The target is ribosome-binding factor A from the Parcubacteria group of bacteria. Its site consists of a strand and the adjoining loop, flanked by one helix from early in the chain and another near the C-terminus.

Target sequence: MTYQRYQRVSSLILAELNRILLKQLEFPAALVTMTSVEVQKDLDFAVVKVSVIPDSKEAEALKILRANRRQLQHLLLKKLNIKPMPEIRFEIDKGLAKAAEVEKVFIDIEKKEDAG

Starting nanobody sequence: EVQLVESGGGVVQPGGSLRLSCAASGFTSRYSVMYWYRQAAGIERELIASITTRGITYYVDSVKGRFTISRDNSENTMYLQMNSLRAEDTGLYYCAKREFYPRSSSSNLFAFLYWGQGTLVTVSS

All structures and binding changes here are computed by a model, not measured. Residues are numbered sequentially along each chain, without an antibody numbering scheme. At the start, the nanobody's CDR1 and CDR2 loops face the C-terminal helix, while CDR3 reaches across the strand to the early helix. Every mutation is made in the working design, meaning the best nanobody so far.

Does changing Phe100 to Arg in CDR3 make the nanobody stick better? No, predicted binding gets worse, so Phe100 stays. Its ring lies against the target's Leu31 and Ile107, a hydrophobic patch that probably suits a charged group poorly. The mutant cannot be placed reliably on the target, so its contacts are unknown.

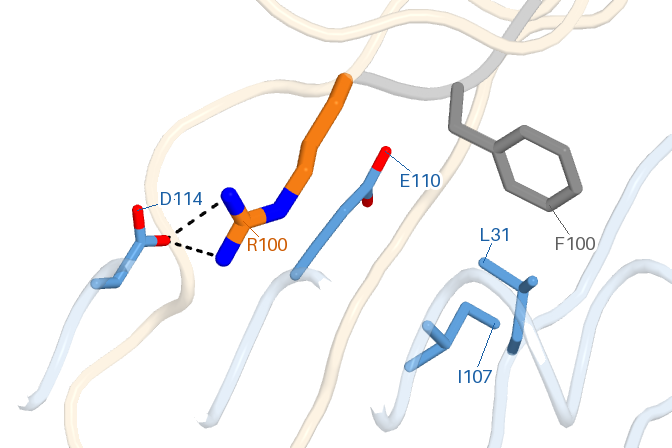
Phe100 to Arg, with the old side chain gray, the new one orange, and target Leu31, Ile107, Glu110 and Asp114 blue. Each close-up shows one of several predicted models, with close polar atoms joined by dashes; the text counts only contacts that most of the models share.

True or false: the Arg54 to Phe mutant and the working design bind about equally? False; the mutant is predicted to bind worse and is dropped. In CDR2, Arg54 forms a salt bridge with target Glu113. Phenylalanine may be a poor match for this acidic stretch of helix, though there is no dependable mutant structure to confirm it.

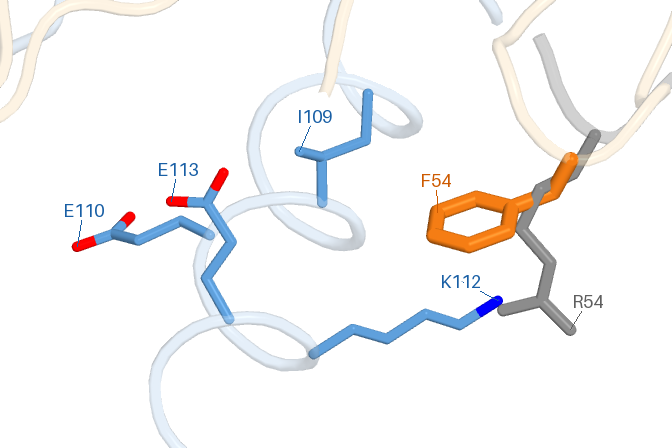
Arg54 to Phe beside target Ile109, Glu110, Lys112 and Glu113.

Would a CDR3 mutant with Phe100 to Ile, Ser107 to Thr and Asn108 to Ser lose grip? No, its modelled grip tightens, and it becomes the working design. Ile100 keeps contact with target Ile107 but gives up Leu31. Where Ser107 only grazed target Lys111, Thr107 rests on target Ala29 and hydrogen-bonds to its backbone. Position 108 moves its hydrogen bond from that backbone to target Phe27's.

The nanobody's Ser105 loses a bond to target Glu26, while its Leu109 gains backbone bonds with target Ala30 and Val32. Closer pairing with the strand may explain the gain, but no single mutation can take the credit.

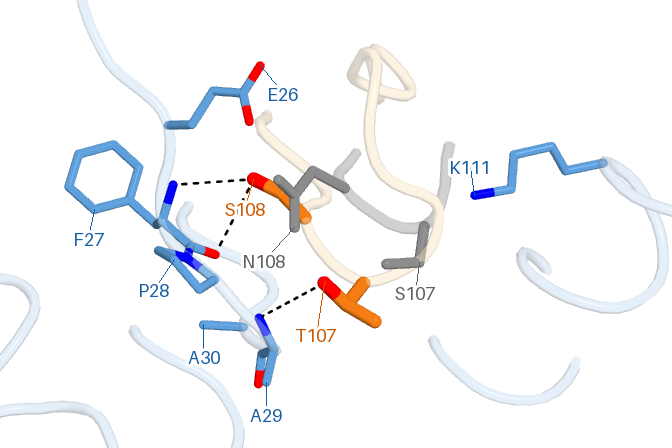
Asn108 to Ser and Ser107 to Thr, with target Glu26 through Ala30 and Lys111.

Is the Tyr35 to Lys mutant a poorer binder than the working design? Yes, it is predicted to be poorer, and Tyr35 remains in CDR1. Lysine replaces a hydrogen bond to target Glu103 with a salt bridge, while the nanobody's Leu113 loses contact with target Leu96. The charge pair may not repay losing the ring and stripping water from lysine.

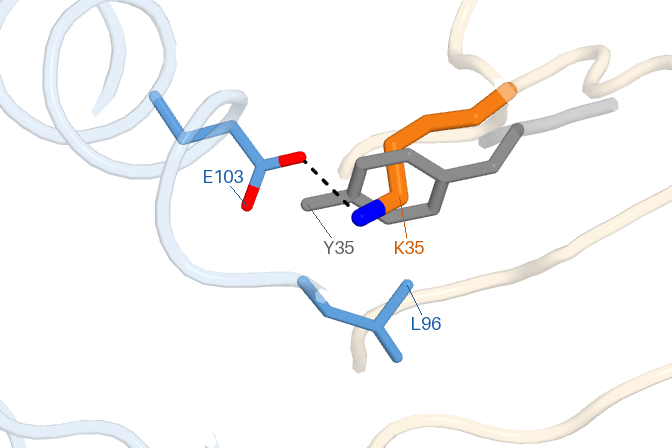
Tyr35 to Lys near target Leu96 and Glu103.

Should we expect Ile56 to Trp, Thr107 to His and Phe110 to Ala together to boost binding? No, expect little change, and the working design stands. In CDR2, Trp56 extends the contact with target Phe106 to Val102, Val105 and Ile109. In CDR3, His107 loses the bonds to target Ala29, and Ala110 gives up most of phenylalanine's packing around target Leu21, Leu22 and Phe27. Gains and losses may be cancelling.

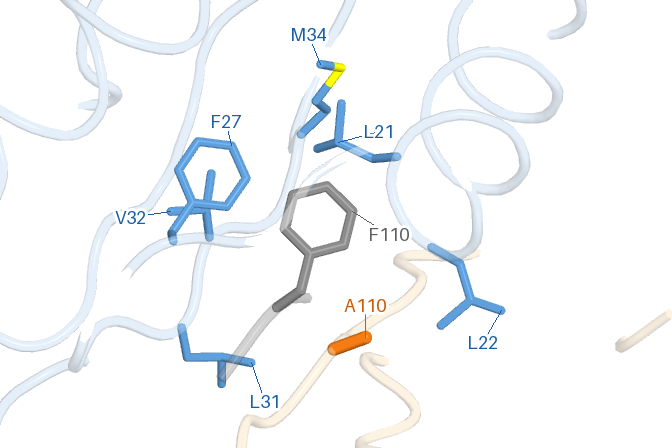
Phe110 to Ala among target Leu21, Leu22, Phe27, Leu31, Val32 and Met34.

Does combining Ser104 to Gly, Leu113 to Val and Tyr114 to Phe in CDR3 improve binding? No, computed binding worsens, and none is kept. Positions 104 and 114 have little or no target contact either way. Leu113 had touched target Thr35 and Leu96 and bonded to the Met34 backbone, whereas valine only skims the surface. The nanobody's Tyr35 also loses its bond to target Glu103. The shorter side chain at 113 is a plausible cause, though it is not tested alone.

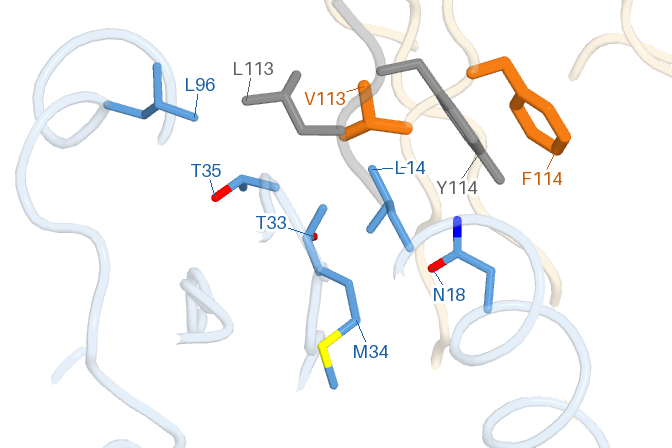
Leu113 to Val and Tyr114 to Phe, with target Asn18, Thr33, Met34, Thr35 and Leu96.

Is it true that the Ala111 to Leu mutant binds about as well as the working design? No, it is predicted to bind far worse and is discarded. This CDR3 alanine sits against target Thr33 while its backbone pairs with target Val32 and Met34. Such close pairing probably leaves no room for leucine, and the model finds no convincing arrangement for the mutant.

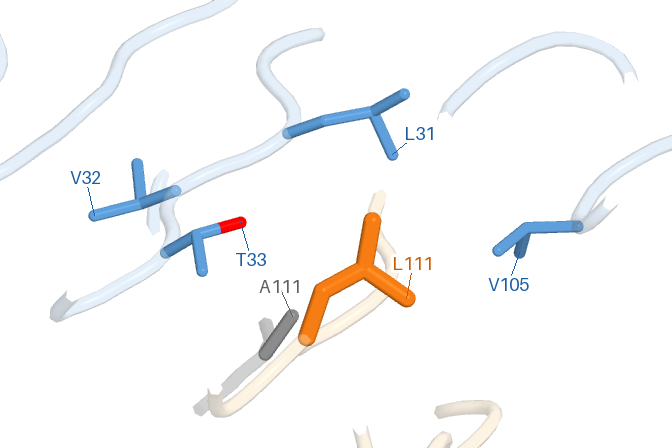
Ala111 to Leu beside target Leu31, Val32 and Thr33.

If Ala111 were changed to Gly, would the nanobody lose grip? No, its predicted grip tightens, and Gly111 is carried forward. Glycine keeps the backbone bond to target Val32 but loses the Met34 bond and Thr33 contact. The nanobody's Phe110 and Leu113 also shed contacts, while its Ile100 gains target Leu31. These contacts do not readily explain the improvement; perhaps removing the methyl group lets the loop settle with less strain.

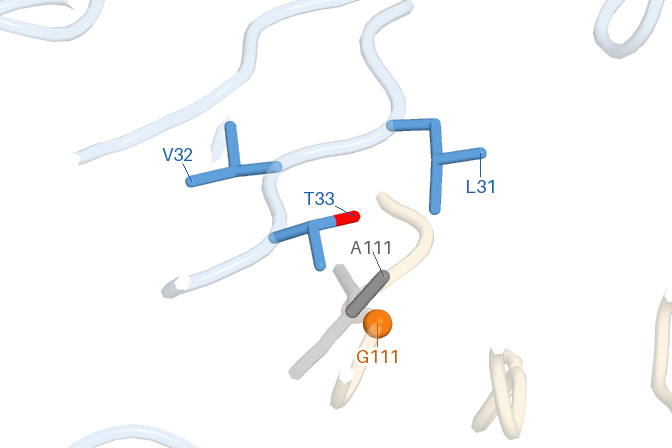
Ala111 to Gly beside target Leu31, Val32 and Thr33.

Is the Arg98 to Leu mutant a poorer binder? No, it is modelled as a better one and becomes the working design. At the base of CDR3, arginine had hydrogen-bonded to target Thr33 and formed a salt bridge with Glu103. Leucine lies against target Thr33 and Leu96, which suggests that this spot suits a nonpolar side chain. The whole nanobody also shifts, so the benefit may be partly indirect: its Tyr31 gains contacts with target Ile107 and Glu110, and its Arg54 leaves target Glu113.

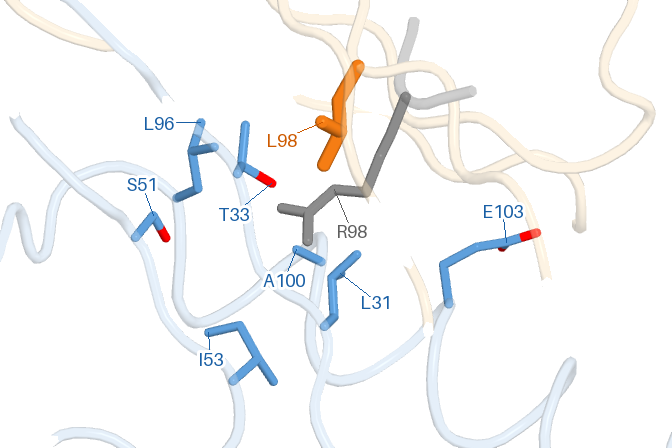
Arg98 to Leu, with target Leu31, Thr33, Leu96 and Glu103.

Should we expect Pro102 to Gly to boost binding? Yes, a boost is predicted, and the mutation is kept. This CDR3 proline had leaned on target Ile107 and Lys111, whereas glycine makes no lasting contact. Elsewhere, the nanobody's Tyr31 gains packing against target Glu103. Freeing the backbone from proline's ring may help neighbouring residues fit.

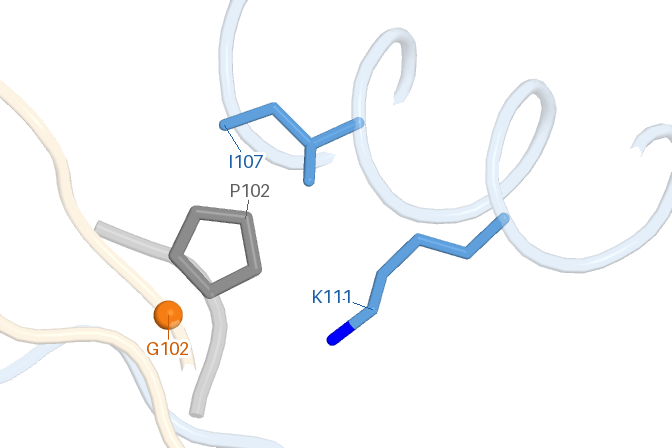
Pro102 to Gly near target Ile107 and Lys111.

Does Ser105 to Asp make the nanobody stick better? No, computed binding stays roughly where it was, and serine is retained. Neither residue engages the target steadily from this part of CDR3, which probably explains why the added charge matters little.

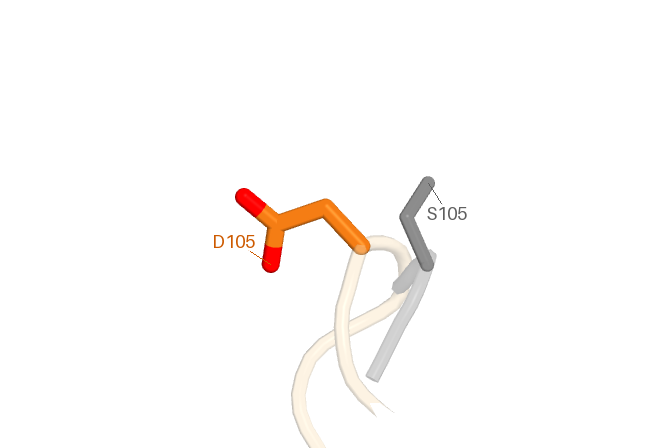
Ser105 to Asp, with no target residue close enough to be drawn.

True or false: changing Thr107 to Ser leaves binding about equal? False; predicted binding is worse, so Thr107 stays. Serine keeps a hydrogen bond to the backbone of target Ala29, but the bond between the two backbones disappears. Threonine's branched side chain may hold CDR3 in a shape that suits this pairing, a benefit that other mutations could have masked in the earlier histidine mutant.

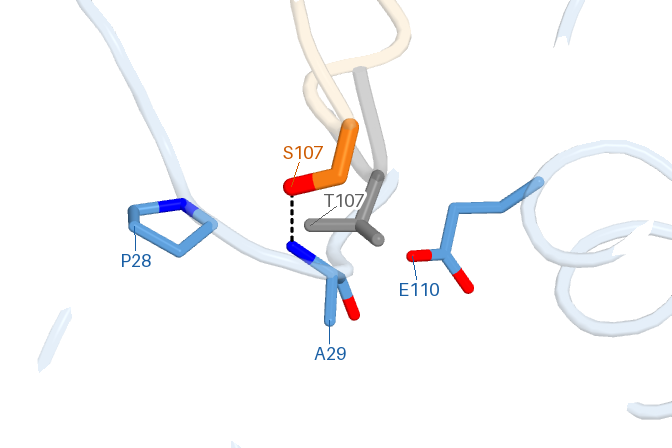
Thr107 to Ser near target Pro28, Ala29 and Glu110.

Would a mutant with Tyr35 to Phe, Ile100 to Leu and Phe112 to Met lose grip? Yes, its modelled grip loosens, and it is set aside. Without a hydroxyl, Phe35 cannot keep tyrosine's hydrogen bond to the backbone of target Leu96. In CDR3, Leu100 holds target Leu31 but loses Glu103 and Ile107, and Met112 holds target Asn18 but loses Leu22. Each conservative swap removes something, and their shares of the decline cannot be separated.

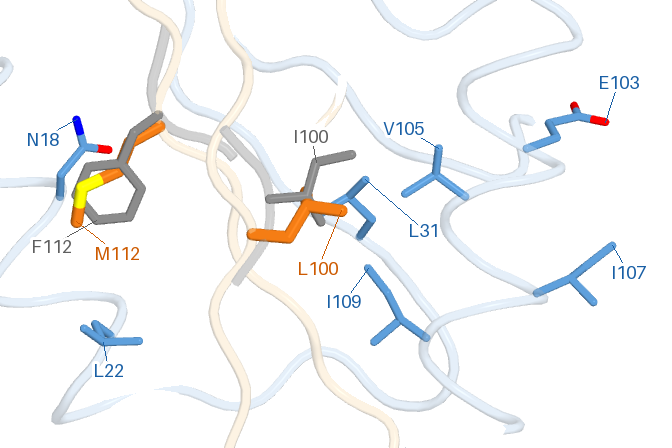
Ile100 to Leu and Phe112 to Met, with target Asn18, Leu22, Leu31, Glu103 and Ile107.

Is the Ile56 to Thr mutant a poorer binder than the working design? No, it is predicted to be equivalent, and Ile56 remains. The smaller, more polar threonine loses contact with target Phe106, and the nanobody's Arg54 loses a salt bridge with target Glu110. Neither CDR2 contact appears essential here.

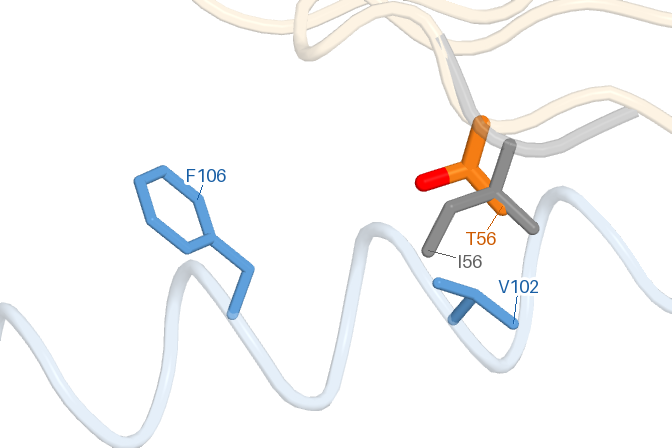
Ile56 to Thr near target Val102 and Phe106.

Should we expect Gly111 to Leu to boost binding? No, expect a steep decline, so glycine stays. Its backbone bonds to target Val32, while the leucine mutant yields no trustworthy complex. With glycine ahead of alanine and leucine far behind both, crowding against the strand is the likely reason.

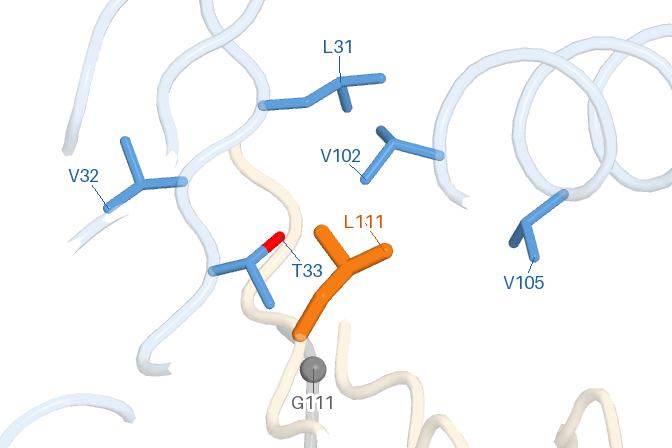
Gly111 to Leu, with target Leu31, Val32, Thr33, Val102 and Val105.

The best design overall carries Arg98 to Leu, Phe100 to Ile, Pro102 to Gly, Ser107 to Thr, Asn108 to Ser and Ala111 to Gly, all in CDR3. It is predicted to bind far better than the starting nanobody, and its interface is modelled with confidence.

Final sequence: EVQLVESGGGVVQPGGSLRLSCAASGFTSRYSVMYWYRQAAGIERELIASITTRGITYYVDSVKGRFTISRDNSENTMYLQMNSLRAEDTGLYYCAKLEIYGRSSSTSLFGFLYWGQGTLVTVSS

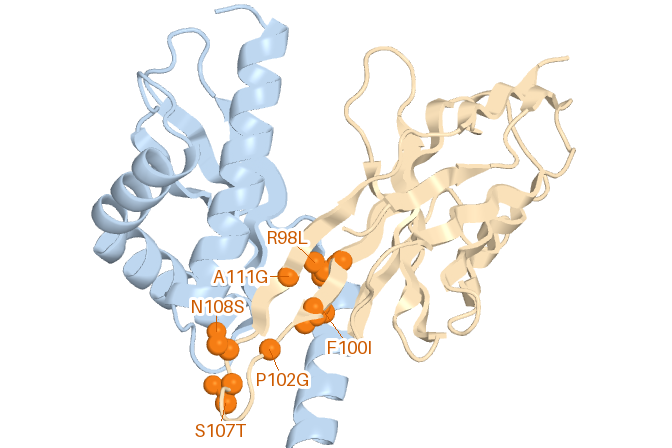
The final complex, with the target pale blue, the nanobody pale orange, and side chains that differ from the start as orange spheres.

Against this target, the predictions favor a CDR3 whose backbone pairs with the stretch from target Ala29 to Val32, through nanobody positions 107, 109 and 111. They prefer threonine to serine at 107, the smallest possible residue at 111, and glycine to proline at 102. Around this pairing, they favor nonpolar side chains: Leu98 against target Thr33 and Leu96, and Ile100 between target Leu31 and Ile107. The nanobody's Phe112 and Leu113 also seem worth keeping, although they, like Ile100, are judged only in combined mutants.

Outside CDR3, the predictions favor retaining the nanobody's Tyr35 and Arg54, while position 56 tolerates change, as does 105 within the loop. They argue against positive charge at 35, 98 or 100, even where a salt bridge can form, and most strongly against a bulky side chain at 111.